Antibody recognition of a bacterial PH domain-containing protein

The target was a PH domain-containing protein from the Terrabacteria group, possibly a single domain of it. Its site was largely helical, mixing hydrophobic side chains with acidic ones and ending in a loop with an arginine. The binder was an antibody Fv.

Target sequence: MKNVTKDERENWIINIENTASTISSQLGSAVVDGVFQRYGAHSVENLNPSDLPDVFSELYAIEADLR

Starting design: VH: EVKLEESGGGLVQPGGSMKLSCAASGFTFSLYYMDWVRQSPEKGLEWVAEITYRLKGYATNYAESVKGRFTISRDDSRSVVYLQMNNLKPEDTGIYYCTGLLSMYWGQGTTLTVSS VL: DIVLTQSPASLAVSLGQRATISCRASESLLSGNFEYLNWFQQKAGQPPKFLIYAAFIRASGVPARFSGSGSGTDFSLIIHPVEEDDTAVYFCQQIVKPPYTFGGGTKLEIK

Predicted starting complex, target first:
């Protein structure tokens, strides 16, 4: 299991929150909630730090499709 | 674990038709665009088609070289994406990959050979 | 269509050294906050393996010796230190707009 530093964790969370906000405003919060639920979480704070990169990549893909 | 598995390739004569399928699992299929990408020695990697999801009206987009001949579709209840290929040409020969999440996930590919 | 030109076409690098692979785009890949460039690794007989997205963000499970750099139209994939397992063809791809085009590939060999 890779360890995520405190600074890396905070950067991932900021990126996830920004991306999730964009998705929620255009597609509704249920889409973001669905991604988190696949990782066993109800919010970004509930995510295992080791899952943060994967969660971001999924949200990034959804946001990129909104362009 | 995301899995994409293509099927339906084979040998077909020029002018013929073929339908590819891609079974998906390990992600919420209905929330993502799905694509087909092909690979040949002559042309390398070439994006072929995309299909959006329900909220975007299942809109489709195609590479110019296949427009009018290929049709991408999806069945969200079965988590399958399809590629119907008509009026096939030798230049359509290659390995066809199903991809998702903007090329983050790839299947193993299925080979199409268009030859007399 | 956005054309991606990779160089060199092939590259031989000694074990433990640095490999640098270039991808040049015919127009900017910047859109909003992201450079929409992917990098892939493809070994013989396998599908492409997703390596880097947004020009420099490593996919999960990709070793830190892989890094991406660049902006606008000029991008690089850097592998340092190079290991035996890195023998492959490397591709860039833009996802700014359809058609989502790929570079021609760069073959990396370990001498």
């Amino acid at each position: 299991m890779k360890n995520v530093t405190k600074d890396e964790r905070e950067n991932w969370i900021i990126n996830i929150e920004n991306t999730a906000s964009t998705i929620s405003s255009q597609l509704g919060s249920a889409v973001v909630d669905g991604v988190f639920q696949r990782y066993g979480a109800h919010s970004v704070e509930n995510l295992n730090p080791s899952d943060l990169p994967d969660v971001f990549s999924e949200l990034y893909a959804i946001e990129a499709d909104l362009r | 674990e995301v899995k994409l598995e293509e099927s339906g390739g084979g040998l077909v004569q020029p002018g013929g038709s073929m339908k590819l399928s891609c079974a998906a699992s390990g992600f919420t299929f209905s929330l993502y665009y799905m694509d087909w990408v092909r690979q040949s020695p002559e042309k390398g990697l070439e994006w072929v088609a995309e299909i959006t999801y329900r909220l975007k009206g299942y809109a489709t987009n195609y590479a110019e070289s296949v427009k009018g001949r290929f049709t991408i579709s999806r069945d969200d209840s079965r988590s399958v994406v399809y590629l119907q290929m008509n009026n096939l040409k030798p230049e359509d020969t290659g390995i066809y990959y199903c991809t998702g999440l903007l090329s983050m996930y790839w299947g193993q590919g299925t080979t199409l050979t268009v030859s007399s | 269509d956005i054309v991606l030109t990779q160089s060199p076409a092939s590259l031989a690098v000694s074990l433990g050294q640095r490999a640098t692979i270039s991808c040049r785009a015919s127009e900017s890949l910047l859109s909003g906050n992201f450079e929409y460039l992917n990098w892939f690794q493809q070994k013989a007989g396998q599908p492409p393996k997703f390596l880097i997205y947004a020009a420099f963000i490593r996919a999960s499970g990709v070793p830190a010796r892989f890094s991406g750099s660049g902006s606008g139209t000029d991008f690089s994939l850097i592998i340092h230190p190079v290991e035996e397992d890195d023998t492959a063809v490397y591709f860039c791809q833009q996802i700014v707009k359809p058609p989502y085009t790929f570079g021609g590939g760069t073959k990396l060999e370990i001498k």

Numbering runs sequentially along each chain. Binder residues and swaps are marked VH or VL, and unmarked residues belong to the target. All structures and binding effects were model predictions, which experiments might not bear out.

1. VH Y32W/L55V was expected to weaken binding relative to the starting design. VH Y32, in CDR-H1, had hydrogen-bonded to E58 and packed against I62, while VH L55 only grazed L27. The variant could not be placed reliably on the target. Tryptophan may have been too bulky, but neither swap was tested alone.

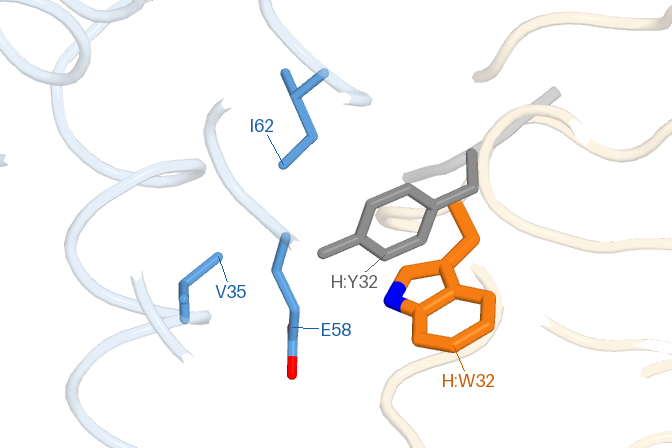
VH Y32W is shown with target V35, E58 and I62, with the old side chain gray, the new one orange and target residues blue. Only one of the repeated predictions is pictured each time, with dashes for its possible hydrogen bonds; some don't hold up in repeat predictions, and the text doesn't count them.

2. VH L55W/VL S60H was best regarded as neutral for predicted binding. The tryptophan rested on L27, and the histidine kept the serine's hydrogen bond to D54 while packing against P53 and D54. Both CDR2 positions seemed to have room for a ring, but the extra contact brought no net benefit, and the starting design stayed.

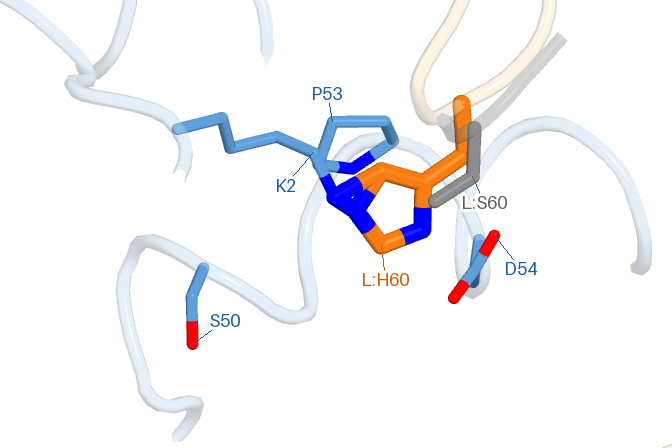
VL S60H is shown with target K2, S50, P53 and D54.

3. VL A59F was likely beneficial for binding, relative to the best design so far, and was kept. The alanine in CDR-L2 had made no steady contact, and the phenylalanine only brushed S57. So light a touch hardly explained the gain, which may have come from support for the binder's own loop.

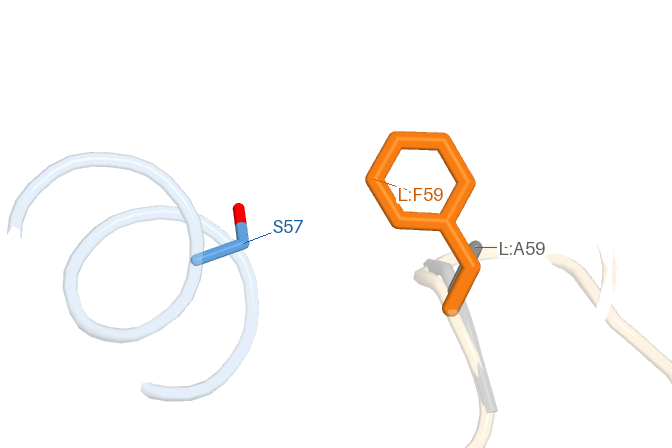
VL A59F is shown with target S57.

4. The predicted effect of VH L102F/VL F34L on binding was severely detrimental. VH L102, in CDR-H3, had packed against Y60, A61 and A64, and VL F34, in CDR-L1, against F56 and Y60. No dependable arrangement of the complex emerged. Crowding the helix with one ring, or withdrawing another from the aromatic patch, could each have been responsible.

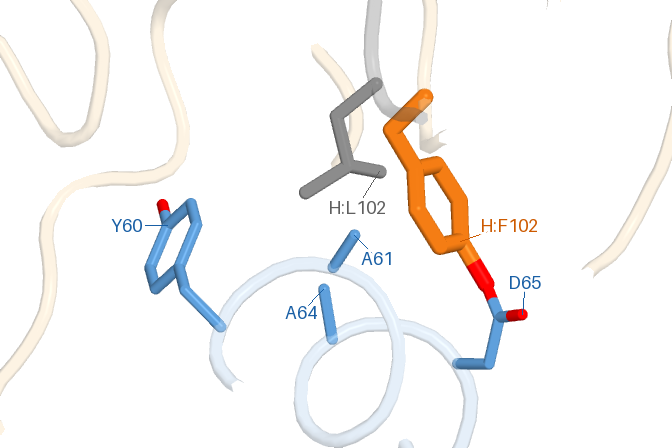
VH L102F is shown with target Y60, A61, A64 and D65.

5. The VH L102Q/VL S31D variant was predicted to bind more avidly than the best design so far, and replaced it. The glutamine gave up leucine's packing on Y60 and A61, but lay against A64 and D65 and hydrogen-bonded to D65. The aspartate turned a glancing contact with R67 into packing and a salt bridge. Each supplied a polar partner for a charged target residue, so either or both may have helped.

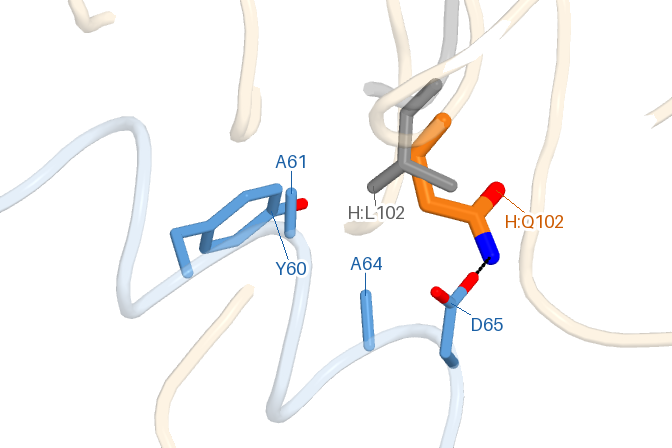
VH L102Q is shown with target Y60, A61, A64 and D65.

6. VH L101K was expected to weaken binding sharply. Like the leucine, the lysine packed against E58 and A61, but it formed no salt bridge with the glutamate. Elsewhere, VH L31 lost contact with V31. This CDR-H3 position probably shielded the new charge from water without compensating for it.

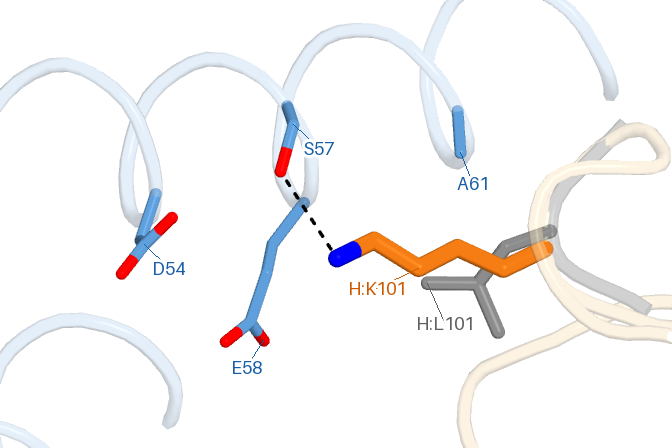
VH L101K is shown with target D54, S57, E58 and A61.

7. VH Y32E/Y33D amounted to a predicted downgrade to binding. VH Y32 had packed against A61 and I62, and VH Y33 had packed and hydrogen-bonded at D65. The aspartate kept some of that contact, but the packing at position 32 vanished and both new carboxylates lay near D65. Repulsion and lost packing probably outweighed the contacts VH K56 gained with D65.

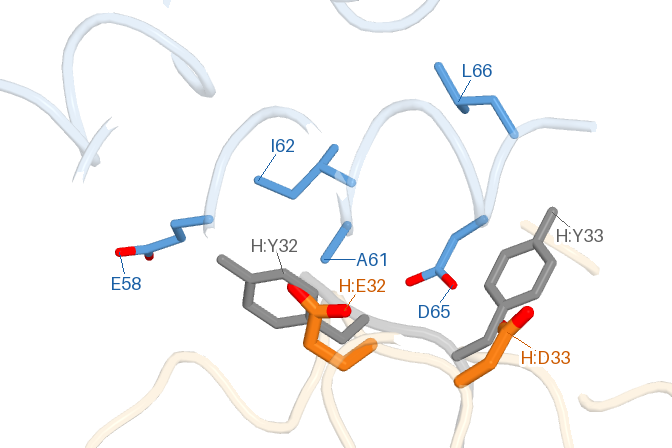
VH Y32E/Y33D is shown with target E58, A61, I62, D65 and L66.

8. VL I95L was likely favorable for binding and became the best design so far. Both isomers hydrogen-bonded to R67 through their CDR-L3 backbone. The differences lay in the other chain, where VH Y32 and VH K56 gained hydrogen bonds to the backbones of E58 and L66, and VH L55 packed on L27. The changed branching may have let the whole Fv settle differently.

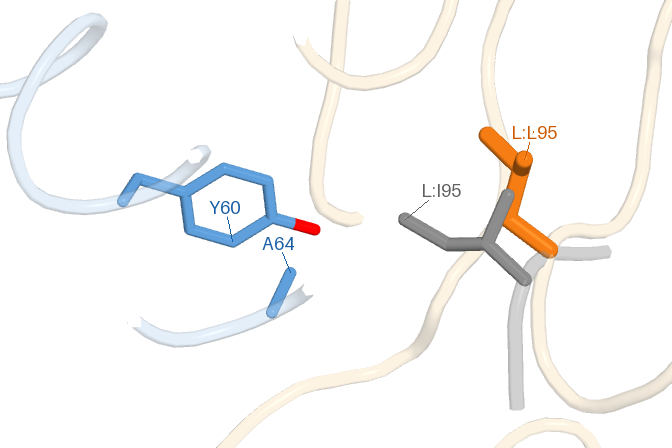
VL I95L is shown with target Y60 and A64.

9. The computed effect of VH Y53F/VL A54P on binding was strongly unfavorable. The phenylalanine packed on L66, which the tyrosine had only skimmed, while VH K56 lost its hydrogen bond there. The proline lay against Y60, as the alanine had. These modest shifts did not explain so large a loss, though proline could have strained CDR-L2.

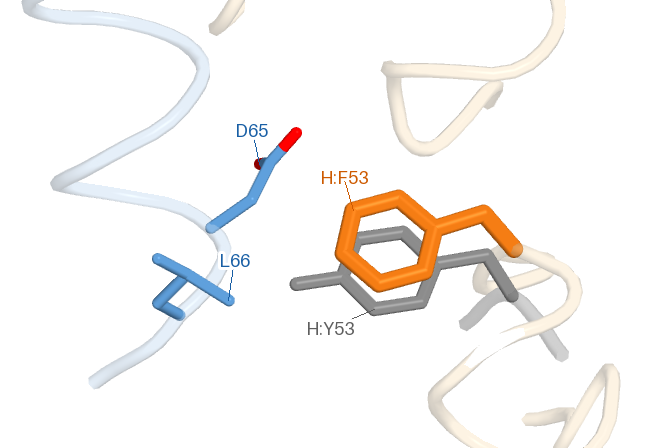
VH Y53F is shown with target D65 and L66.

10. The VL F34Y/L95R variant was predicted to bind more tightly than the best design so far, and was carried forward. The tyrosine preserved the ring packing on F56 and Y60, and the arginine preserved the backbone hydrogen bond to R67, a bond open to many side chains. With the contacts unchanged, the source of the gain was unclear.

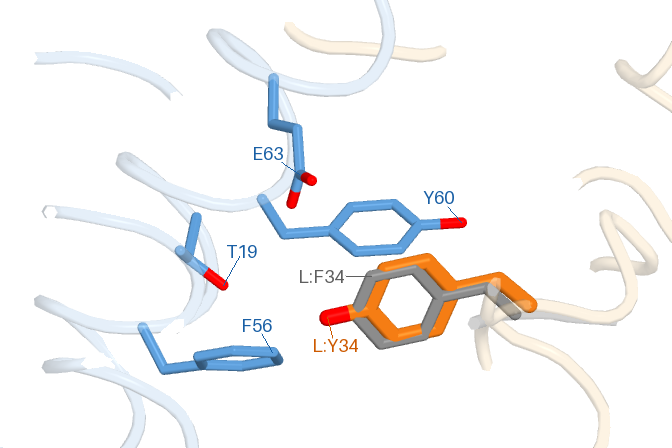
VL F34Y is shown with target T19, F56, Y60 and E63.

11. VH Y53P/VL N33R was expected to leave binding about as it was. Unlike the asparagine, the CDR-L1 arginine reached the target, packing on N18, hydrogen-bonding to T22 and forming a salt bridge with E63. The proline lost the tyrosine's faint contact with D65 and L66. A gain in one loop may have offset a cost in the other, and the pair was set aside.

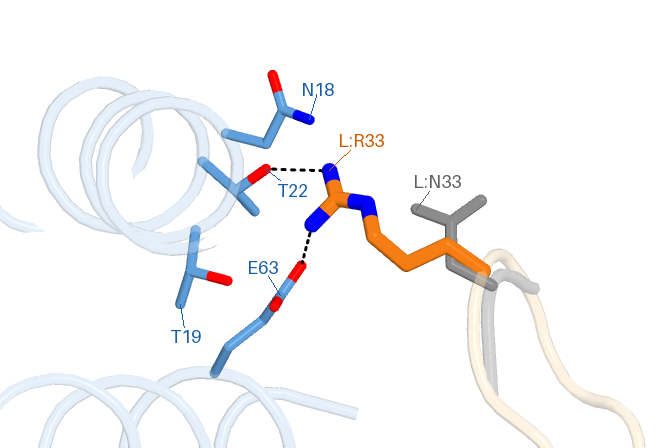
VL N33R is shown with target N18, T19, T22 and E63.

12. VL D31E/S60G counted as neutral for predicted binding and was not kept. Glutamate reproduced the aspartate's packing and salt bridge with R67, suggesting that charge mattered more than length. Glycine gave up the serine's hydrogen bond to D54, which therefore appeared dispensable.

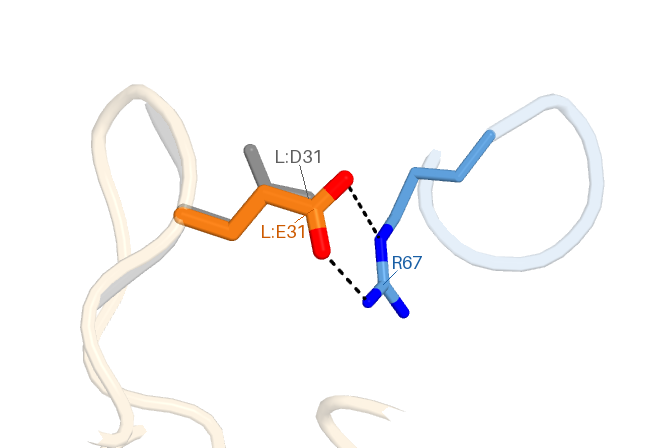
VL D31E is shown with target R67.

13. VL Y53M/A54L was likely very detrimental to binding, relative to the best design so far. The framework tyrosine had spanned F56, S57 and Y60, whereas methionine missed S57. Leucine still met Y60, but VL Y34 lost its packing there, as did VL D31 on R67. Removing a flat ring and enlarging its small neighbor probably disturbed the fit around Y60.

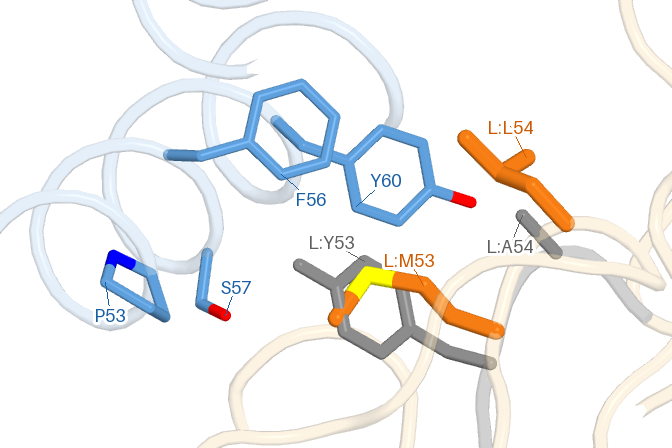
VL Y53M/A54L is shown with target P53, F56, S57 and Y60.

14. The modelled effect of VH L31K/Q102R on binding was detrimental. The lysine abandoned the leucine's packing on V31. The arginine replaced the glutamine's hydrogen bond to D65 with a salt bridge, but also came close to the like charge of R67, and VH Y33 lost its backbone hydrogen bond to D65. A neutral amide may have been better suited to a position between opposite charges.

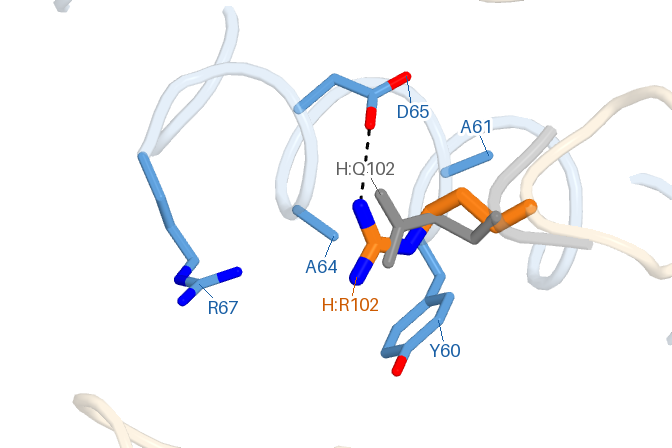
VH Q102R is shown with target Y60, A61, A64, D65 and R67.

15. The VH Y32F/VL S60N variant was predicted to bind about as well as the best design so far, which stayed. Phenylalanine kept the packing on A61 and I62 without the hydrogen bond to the E58 backbone. Asparagine retained the bond to D54 and added packing on P53 and D54. At VH position 32, the ring seemed to matter more than its hydroxyl.

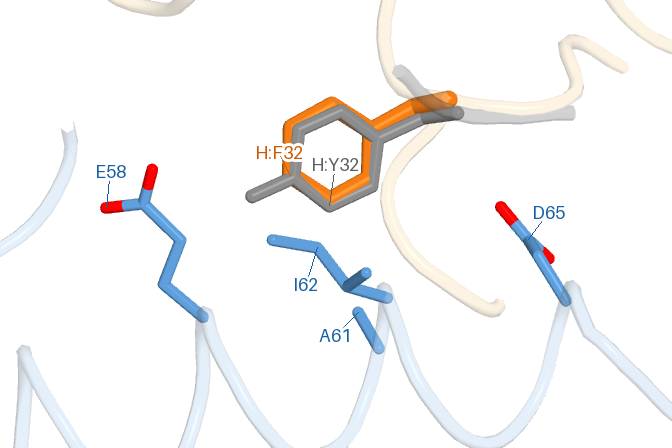
VH Y32F is shown with target E58, A61, I62 and D65.

16. VH Y33G/VL N33R was expected to improve binding and was adopted. The arginine again engaged N18, T22 and E63. Glycine surrendered the tyrosine's packing and hydrogen bonds at D65, but CDR-H2 gained contacts, with VH T52 packing on D65 and VH Y53 on L27, although VH E50 now lay near the like-charged D65. Because the same arginine had brought no net gain in step 11, its benefit, if any, apparently depended on the accompanying swap.

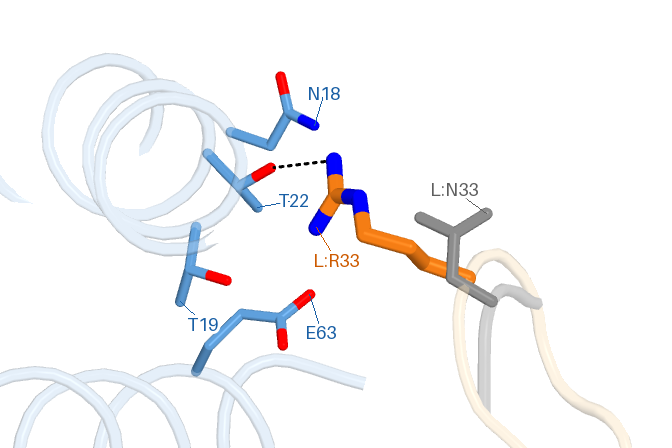
VL N33R is shown with target N18, T19, T22 and E63.

17. VL Y36W ranked as neutral for predicted binding and was not retained. The larger CDR-L1 ring kept the tyrosine's packing on Y60 and R67 and added A64, while VL D31 lost its packing on R67. One contact seemed to have been traded for another.

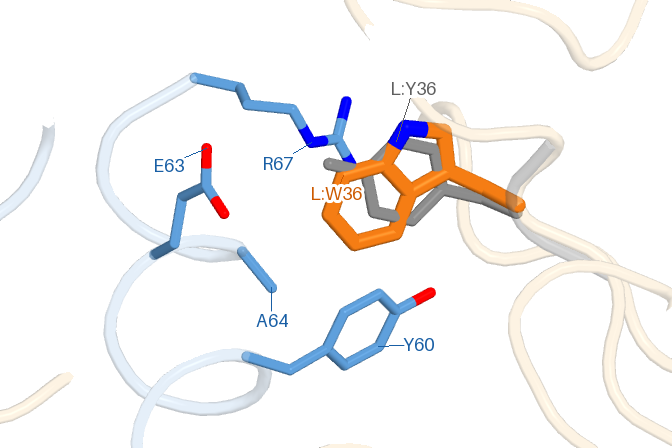
VL Y36W is shown with target Y60, E63, A64 and R67.

The best design overall came from step 16 and carried VH Y33G/L102Q and VL S31D/N33R/F34Y/A59F/I95R. It was predicted to bind far better than the starting design, with a confidently modelled interface.

Final design: VH: EVKLEESGGGLVQPGGSMKLSCAASGFTFSLYGMDWVRQSPEKGLEWVAEITYRLKGYATNYAESVKGRFTISRDDSRSVVYLQMNNLKPEDTGIYYCTGLQSMYWGQGTTLTVSS VL: DIVLTQSPASLAVSLGQRATISCRASESLLDGRYEYLNWFQQKAGQPPKFLIYAAFIRFSGVPARFSGSGSGTDFSLIIHPVEEDDTAVYFCQQRVKPPYTFGGGTKLEIK

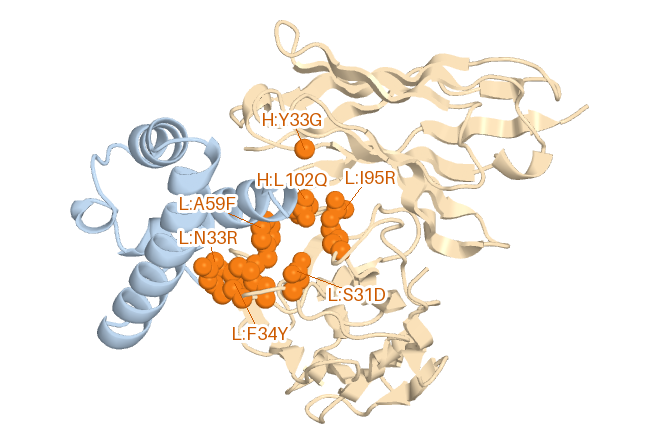
The whole final complex is shown with the target pale blue, the binder pale orange and side chains that differ from the start as orange spheres.

The predictions favored aromatic rings at VL 34, 36 and 53 around the target's F56 and Y60 patch, with a small alanine at VL 54. Along the same helix, they favored leucine at VH 101 over E58 and A61, and tyrosine or phenylalanine at VH 32 against A61 and I62. The best polar arrangement placed glutamine at VH 102 for D65, an acid at VL 31 for R67, and arginine at VL 33 for T22 and E63, the last together with glycine at VH 33. Backbone groups at VL 95 and 96 also held R67. Phenylalanine at VL 59 helped for reasons the contacts left open, while VL 60 tolerated varied side chains.

The predictions argued against lysine at VH 101 and paired acids at VH 32 and 33 near D65. With less certainty, since these swaps came in pairs, they also disfavored tryptophan at VH 32, phenylalanine or arginine at VH 102, replacing the alanine at VL 54, and removing the rings that covered F56 and Y60.